# Nanobody designs against a Prevotellaceae pyrophosphokinase

The target is 2-amino-4-hydroxy-6-hydroxymethyldihydropteridine pyrophosphokinase from Prevotellaceae.

Target sequence: MKSKRVKIVIALGSNVDQEAHIQKAKKWLEATFEDMTFGTSLWTEPIGLSSDKFLNTLGVGYTNVNMERTLLAIKNIERKCGRRVAGSRKGIIAVDIDLLLFDSERLHETDWNRGYVKNLLQQLGVSID

Starting nanobody, numbered sequentially along the chain: EVQLVESGGGVVQPGRSLRLSCAASGFTFSRFGMHWVRQAPGKGLEWIGNIGSSGSTNYNPSLKSLVTISRDDSTNTLYLQMNSLRAEDTAIYYCARILIFIESEPFFDYWGKGTLVTVSS

Predicted starting complex, target first:
């Protein structure tokens, strides 16, 4: 029996060639998950890194596969967008893509309290229960 | 029920162009990205490219100059334009609704029966 589609919230962040990397990640996410929409991109200062600023956004959409496959798909998209290039310096993030919500299960709970996340959740109309 | 039906395959001469179609039904086509893959005789699946719900495309780098993917949401149709065909392009061509690679192994939720393209003199 086919699983019902489930709601997901995905966070994107990049601190190098930020606009280009975020746009590439959006294109892959739109090709992979159903009905993806993204909020505006917001700049933040790096935390614990000696790097350029981060450009961040959130996407809301649906996955038609289980959480394990959803996470593996996200990991594959990070790799296609240049994450973890061999020999890259520590702290260079082509793009991080994090699953924050799968159906009713929150992941990365501490990120939900960050100002930019709250801002983008409100912008995207995501109800927080 | 979700259905994907490929068409437009056949025997073509080397150097020619060919356009394949994928007719979609049973779901809201405009909400999904779509993918083209192919399988040559005796070989594994090769990802050709995809097109997102916004119309943005990604291509296999080795094929990027030879193929173009487009979609028409008003007719629920996905297209693959192939140019300068060679014998190595002989394969069964499939469209897929969801394609996720897990450690180099593909997963699809729905894909068609395929259309055979034979490139031969």
């Amino acid at each position: 029996m086919k699983s019902k589609r489930v709601k997901i919230v995905i966070a994107l962040g990049s601190n190098v060639d930020q606009e280009a990397h975020i746009q590439k990640a959006k294109k892959w996410l739109e090709a992979t998950f159903e009905d993806m929409t993204f909020g505006t991109s917001l700049w933040t200062e790096p935390i614990g890194l000696s790097s350029d600023k981060f450009l961040n956004t959130l996407g809301v959409g649906y996955t038609n596969v289980n959480m394990e496959r959803t996470l593996l798909a996200i990991k594959n998209i990070e790799r296609k967008c240049g994450r973890r290039v061999a020999g890259s310096r520590k702290g260079i993030i082509a793009v991080d893509i994090d699953l924050l919500l799968f159906d009713s299960e929150r992941l990365h709970e501490t990120d939900w309290n960050r100002g930019y996340v709250k801002n983008l959740l409100q912008q995207l109309g995501v109800s927080i229960d | 029920e979700v259905q994907l039906v490929e068409s437009g395959g056949g025997v073509v001469q080397p150097g020619r162009s060919l356009r394949l179609s994928c007719a979609a039904s049973g779901f809201t086509f405009s909400r999904f990205g779509m993918h083209w893959v192919r399988q040559a005789p005796g070989k594994g699946l090769e990802w050709i490219g995809n097109i997102g719900s916004s119309g943005s495309t990604n291509y296999n780098p080795s094929l990027k100059s030879l193929v173009t993917i487009s979609r028409d949401d008003s007719t629920n149709t996905l297209y693959l334009q192939m140019n300068s065909l060679r014998a190595e392009d002989t394969a069964i061509y499939y469209c897929a609704r969801i394609l996720i690679f897990i450690e180099s192994e593909p997963f699809f939720d729905y894909w068609g029966k395929g259309t055979l393209v034979t490139v031969s003199s």

All structures and binding changes here are computed rather than measured, and reflect how a structure prediction model rates each variant's interface.

## 1. Phe32Tyr and Ile98Phe

In the starting binder, Phe32 in CDR1 rests against target Glu34, and Ile98 in CDR3 against target Asn64. Enlarging both is predicted to diminish binding sharply, so the start remains the best design so far. The variant cannot be placed reliably on the target. Crowding is plausible, though either edit could be responsible.

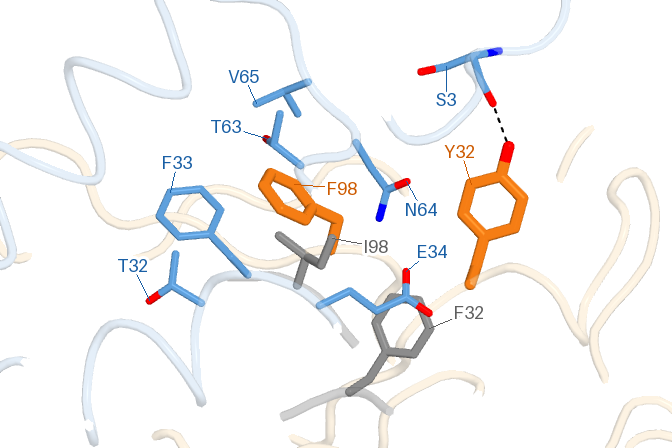
Phe32Tyr and Ile98Phe near target Glu34 and Asn64, with old side chains in gray, new ones in orange and target residues in blue. The close-ups each come from a single predicted structure, whose polar contacts are dashed; the description keeps to bonds found in a majority of the models.

## 2. Asn50Tyr and Phe107Tyr

Binder Asn50 in CDR2 contacts target Ala31, while Phe107 in CDR3 lies against target Val65 and Arg69. With tyrosine at both positions, the design is a far poorer predicted binder and is set aside. No dependable binding geometry emerges. A ring may not fit at position 50, but the pair does not separate the two effects.

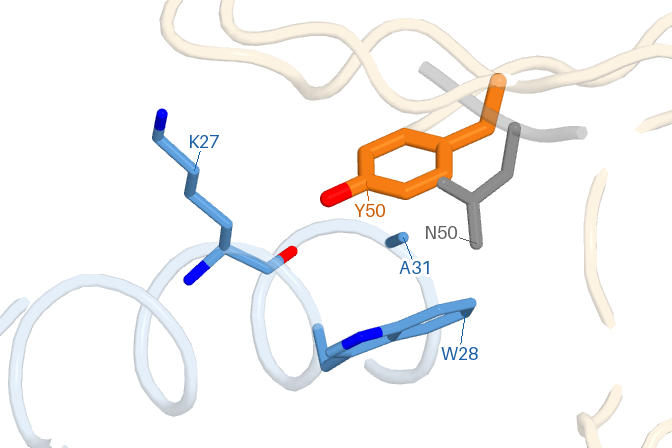
Asn50Tyr beside target Lys27, Trp28 and Ala31.

## 3. Arg31Tyr and Ser53Thr

Arg31 in CDR1 lies against target Asp35, their backbones hydrogen bonded, and sits close to the like charge of target Arg5. Ser53 in CDR2 grazes target Glu30. The pair of edits is computed to be unfavorable and is dropped. The new contacts are uncertain; losing a positive charge beside Asp35 or adding a branch at position 53 could each matter.

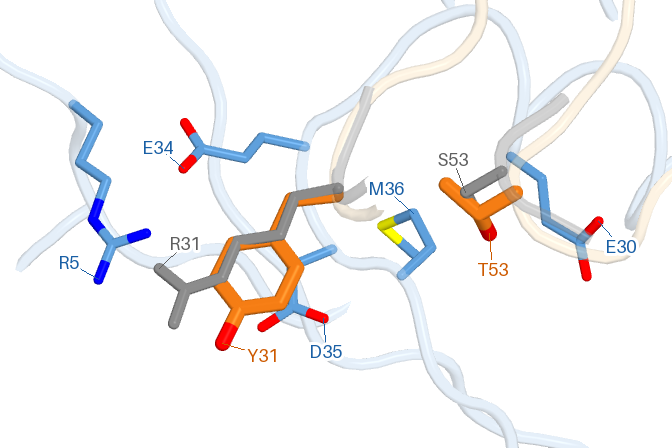
Arg31Tyr and Ser53Thr with target Arg5, Glu30 and Asp35.

## 4. Asp109Leu

Asp109 in CDR3 makes only marginal contact with target Lys2 and Asn64. The leucine variant is predicted to bind more weakly, so aspartate stays. The model settles on no clear arrangement. The carboxylate may help through attraction to Lys2 or by supporting the loop's base, roles that leucine is ill suited to fill.

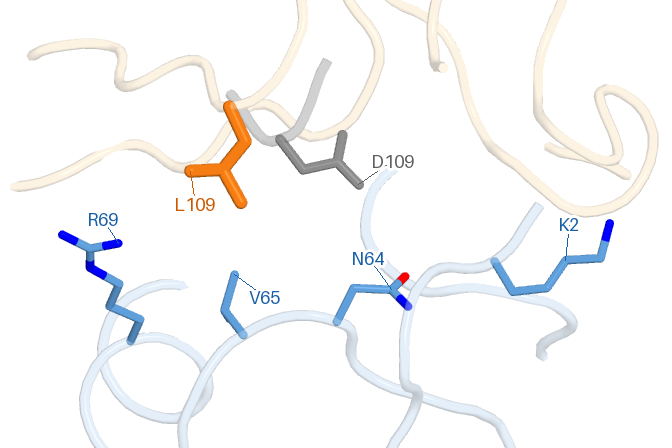
Asp109Leu near target Lys2, Asn64, Val65 and Arg69.

## 5. Gly52Asn and Ile98Arg

Gly52 in CDR2 skims target Glu30 and Ala31, and binder Ile98 contacts target Asn64. Together, the edits are computed to be strongly unfavorable, and neither is kept. The variant's placement is unresolved. A side chain at position 52 might crowd the target helix, while arginine might bring an unpaired charge into the interface.

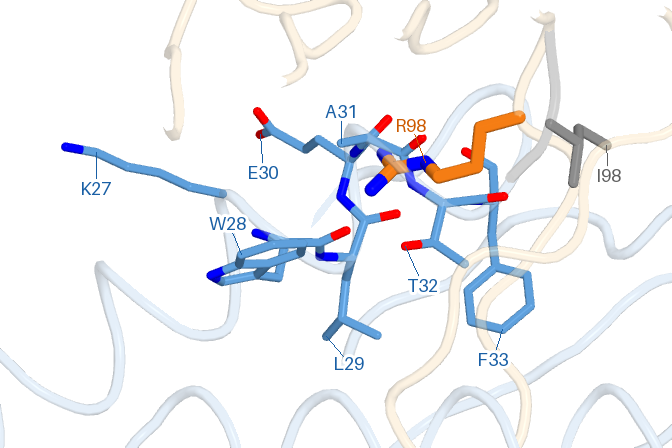
Ile98Arg, with the variant overlaid on the earlier design's pose and target residues Lys27 through Phe33 drawn.

## 6. Arg31Lys and Glu103Asp

Both edits preserve charge. Binder Arg31 touches target Asp35 and lies near target Arg5, whereas Glu103 in CDR3 has no consistent partner. The result is a better predicted binder and becomes the best design so far, carrying both edits forward.

Lys31 keeps the packing and backbone hydrogen bond with Asp35, adds a salt bridge to it, and no longer shows the close approach to Arg5. Binder Asp103 makes no stable contact. Better charge pairing at position 31 is the likely reason, although neither edit is tested alone.

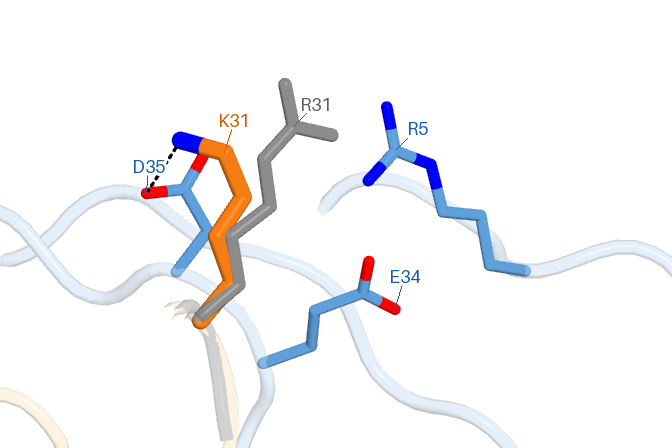
Arg31Lys with target Arg5, Glu34 and Asp35.

## 7. Gly52Tyr

This edit puts a large ring on binder Gly52, which lightly touches target Glu30 and Ala31. The design is predicted to bind much more weakly, and glycine is retained. No reliable complex is modelled. The CDR2 backbone probably passes too close to the target helix to accommodate tyrosine.

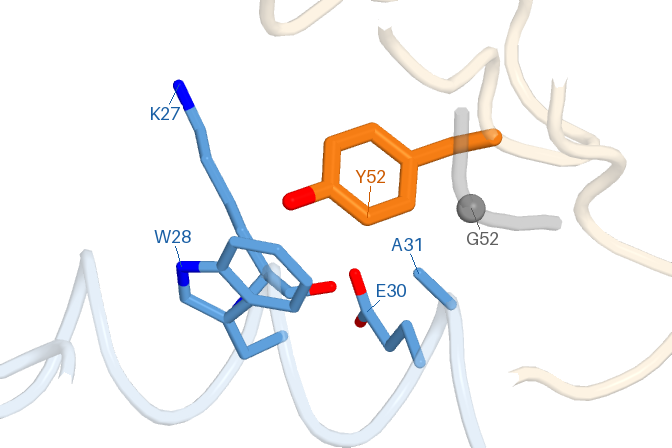
Gly52Tyr beside target Lys27, Trp28, Glu30 and Ala31.

## 8. Asn58Ser and Phe107Leu

Asn58 in CDR2 leans on target Trp28, and binder Phe107 on target Val65 and Arg69. Shrinking both is predicted to diminish binding, and the edits are dropped. Ser58 still reaches Trp28, but Leu107 loses Val65 and only brushes Arg69. Binder Phe101 gains contact with target Lys80, apparently too little to offset the thinner packing.

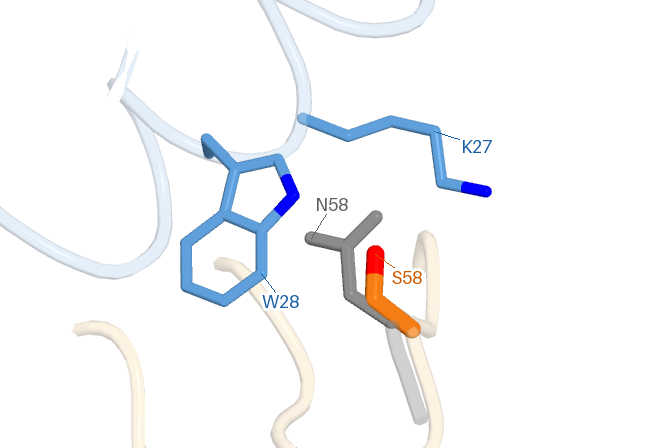
Asn58Ser next to target Lys27 and Trp28.

## 9. Gly33Phe and Gly52Ala

Gly33 in CDR1 and Gly52 in CDR2 both sit just within reach of target Glu30 and Ala31. Giving them side chains is computed to be highly unfavorable, so both glycines remain. The model finds no convincing placement. Added bulk may hold the loops away from the helix, but the cost of alanine alone is unknown.

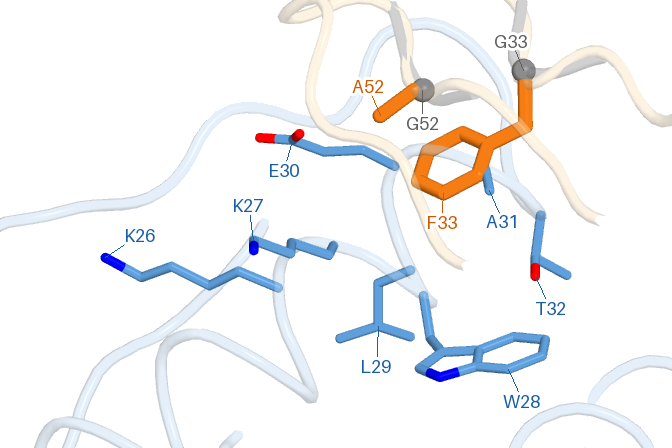
Gly33Phe and Gly52Ala, with the variant overlaid on the earlier design's pose beside target Lys26 through Thr32.

## 10. Phe101Trp

Phe101 in CDR3 has only a glancing contact with target Asn76. Tryptophan here is predicted to boost binding greatly, making this the best design so far.

Trp101 lies against target Trp28 and Lys80, and its backbone hydrogen bonds to Asn76. Nearby, binder Ile98 gains contact with target Thr32, and binder Leu99 with target Asn64 and Val65, while binder Phe107 leaves target Arg69. The larger indole appears to span the gap between an aromatic ring and lysine's long aliphatic chain, reseating CDR3 as it does so.

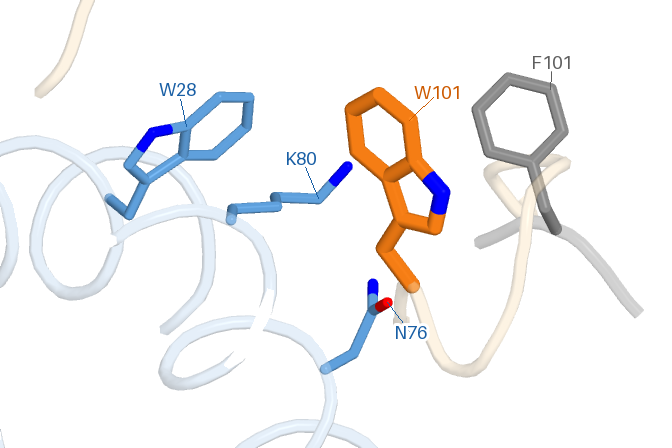
Phe101Trp with target Trp28, Asn76 and Lys80, the old binder overlaid on the new pose.

## 11. Phe107Tyr

In the best design so far, binder Phe107 has no persistent target contact. Adding a hydroxyl leaves predicted binding essentially unchanged, and phenylalanine stays. Tyr107 also finds no partner, which probably explains the tolerance. This casts suspicion on Asn50Tyr in design 2, although position 107 still touches the target in that design's parent.

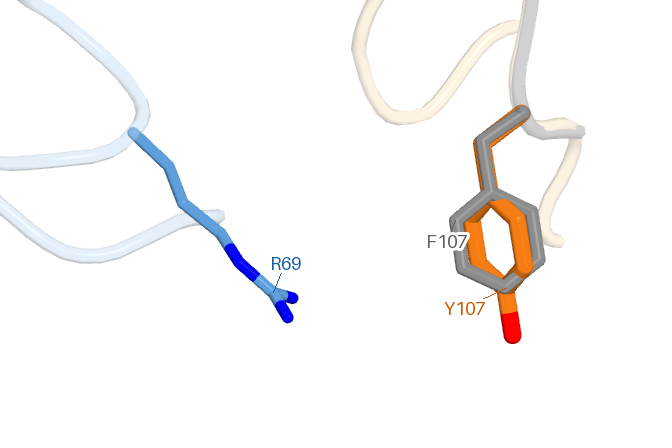
Phe107Tyr near target Arg69.

## 12. Gly33Pro and His35Tyr

In CDR1, Gly33 grazes target Glu30 and Ala31, and His35 hydrogen bonds to the backbone of Ala31. The edited design is predicted to bind more tightly, and both edits join the best design so far.

Pro33 nestles against target Ala31 and Phe33, while Tyr35 maintains the bond to Ala31. Binder Ser56 gains a hydrogen bond to target Glu30, and binder Asn58 loses one to target Trp28. Proline may fill a small hollow and stiffen the loop, but its contribution cannot be separated from tyrosine's.

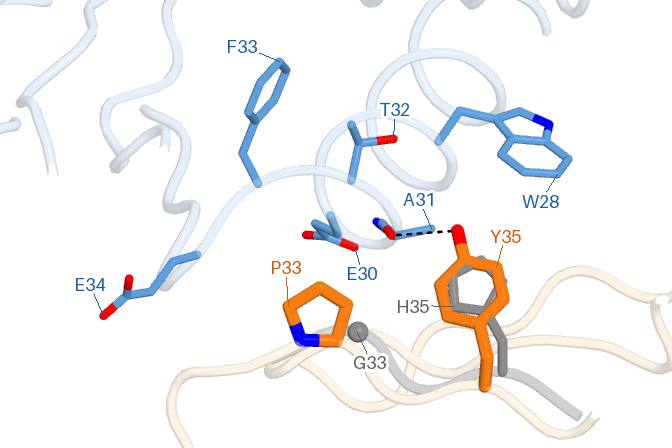
Gly33Pro and His35Tyr with target Trp28, Glu30, Ala31 and Phe33.

## 13. Asn50Arg and Ser53Arg

Binder Asn50 sits against target Ala31, and binder Ser53 lightly contacts target Glu30, Asp35 and Met36. Two arginines make a much poorer predicted binder, and neither is kept. The new contacts cannot be assigned with confidence. Despite the acidic target residues nearby, this part of CDR2 may lack room for long cationic side chains.

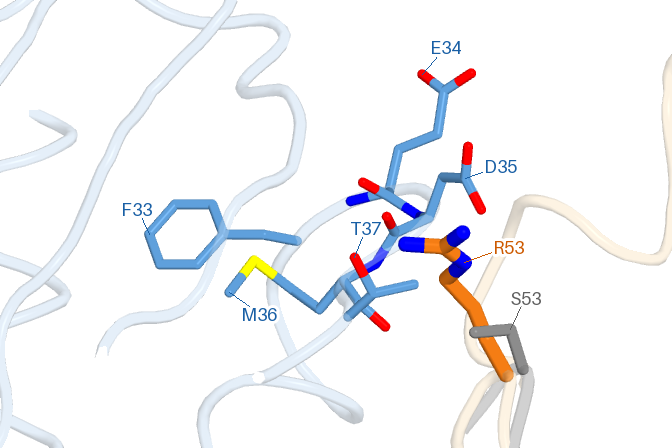
Ser53Arg, with the variant overlaid on the earlier design's pose near target Glu34, Asp35 and Met36.

## 14. Gly52Lys

Binder Gly52 now just brushes target Glu30. Lysine is predicted to diminish binding severely and is rejected. There is no trustworthy geometry in which to look for a salt bridge. Since tyrosine alone also fares badly here, the likely requirement is glycine's small size or backbone freedom.

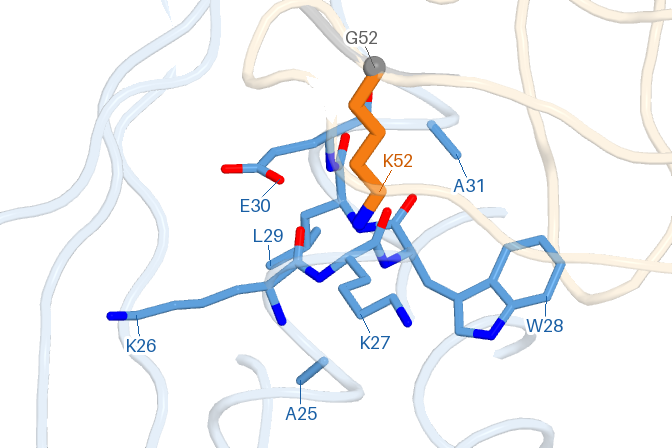
Gly52Lys, with the variant overlaid on the earlier design's pose beside target Ala25 through Ala31.

## 15. Asn58Val and Leu99Thr

Binder Asn58 contacts target Trp28, and Leu99 in CDR3 covers target Asn64 and Val65. This combination is computed to be very unfavorable and is discarded.

Val58 touches target Trp28 and Ala31, but Thr99 has no lasting contact. Binder Tyr35 and Thr57 lose their hydrogen bonds to target Ala31 and Lys27, respectively, and binder Trp101 leaves Trp28. In exchange, binder Pro33 reaches target Thr32 and Glu34, and binder Asn50 bonds to the Ala31 backbone. Lost leucine packing is a plausible cause, though either edit could drive the rearrangement.

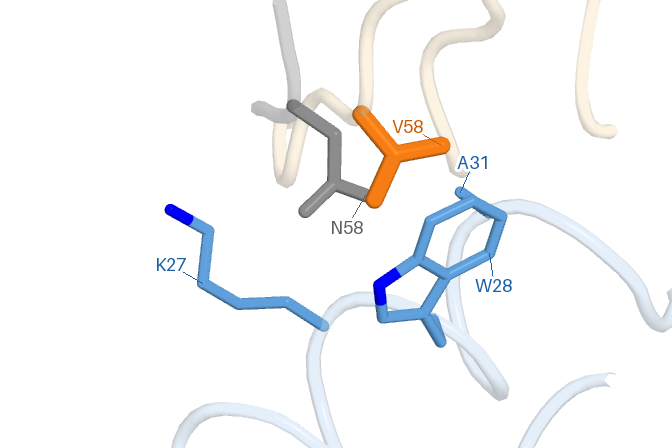
Asn58Val with target Lys27, Trp28 and Ala31.

## 16. Ser53Leu

Binder Ser53 lies at the fringe of target Glu30, Asp35 and Met36. With leucine, the design is predicted to bind far more weakly, so serine stays. Leu53 presses against Asp35, and may shield that carboxylate from water without offering a hydrogen bond. A need for a small polar residue would also fit the paired threonine and arginine edits.

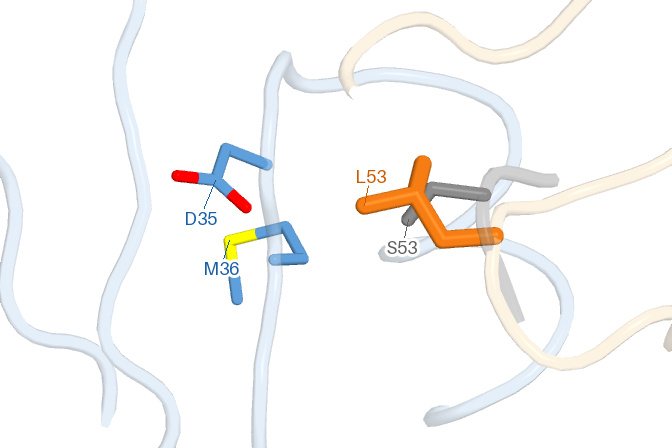
Ser53Leu beside target Asp35 and Met36.

## 17. Asp103Leu

The backbone of binder Asp103 now hydrogen bonds to target Asn76. Leucine yields a far poorer predicted binder and is not adopted. Leu103 keeps that bond, but binder Trp101 loses its own backbone bond to Asn76. The acidic side chain may help position the loop, although this contact change alone hardly explains so large an effect.

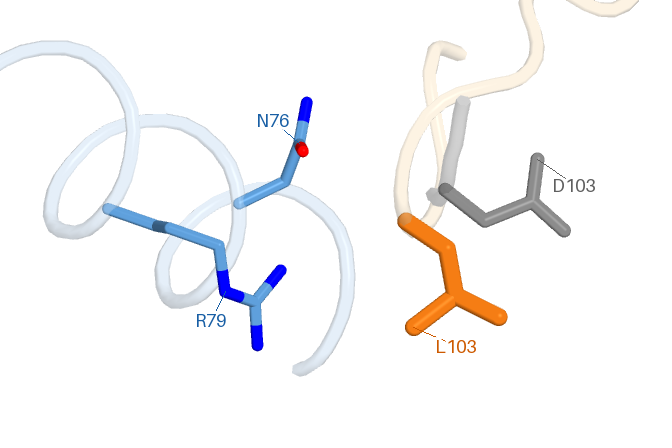
Asp103Leu near target Asn76 and Arg79.

## 18. Pro33Asn

Binder Pro33 fits against target Ala31 and Phe33. Replacing it with asparagine is predicted to diminish binding greatly, so proline is retained. The variant has no well-defined placement. A flexible polar residue probably supplies neither the compact nonpolar contact nor the backbone restraint of proline.

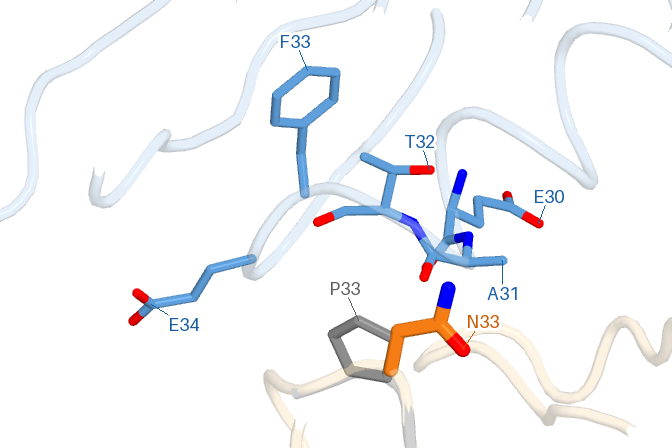
Pro33Asn, with the variant overlaid on the earlier design's pose near target Glu30 through Glu34.

## What this target wants from a binder

Design 12 is the best overall and a far better predicted binder than the start. It carries Arg31Lys, Gly33Pro, His35Tyr, Phe101Trp and Glu103Asp.

Final sequence: EVQLVESGGGVVQPGRSLRLSCAASGFTFSKFPMYWVRQAPGKGLEWIGNIGSSGSTNYNPSLKSLVTISRDDSTNTLYLQMNSLRAEDTAIYYCARILIWIDSEPFFDYWGKGTLVTVSS

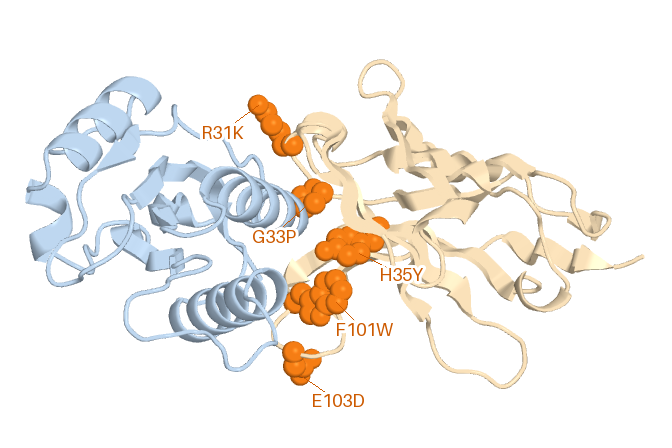
The whole final complex, with the target in pale blue, the binder in pale orange and side chains that differ from the start as orange spheres.

In CDR3, the predictions favor a hydrophobic run around a large aromatic. Trp101, the one gain traced to a single edit, bridges target Trp28 and Lys80. Binder Leu99 covers target Asn64 and Val65, Ile100 meets target Phe33, Val65 and Ala73, and Ile102 meets target Arg69 and Leu72. The backbones of binder Trp101 and Asp103 both bond to target Asn76.

In CDR1, they favor lysine at position 31 to pair with target Asp35, compact proline at 33, and a hydrogen bond donor at 35 for the backbone of target Ala31. Binder Phe32 rests on target Glu34.

In CDR2, they favor small, mostly polar residues along the target helix, especially Gly52 and Ser53. Binder Asn50 touches target Ala31, Ser54 and Ser56 bond to target Glu30, and the Thr57 backbone bonds to target Lys27. Binder Asn58 and framework Trp47 lie against target Trp28.

The predictions argue against a side chain at binder position 52, bulk at 53, asparagine at 33, and leucine in place of Asp103 or Asp109. Enlarging positions 50 or 98 and shortening Leu99 also look risky, on the evidence of paired edits only. Sparse contact is a poor guide to spare room here: position 107 tolerates tyrosine once Trp101 is present, but Gly52 and Ser53 are favored over every replacement tried.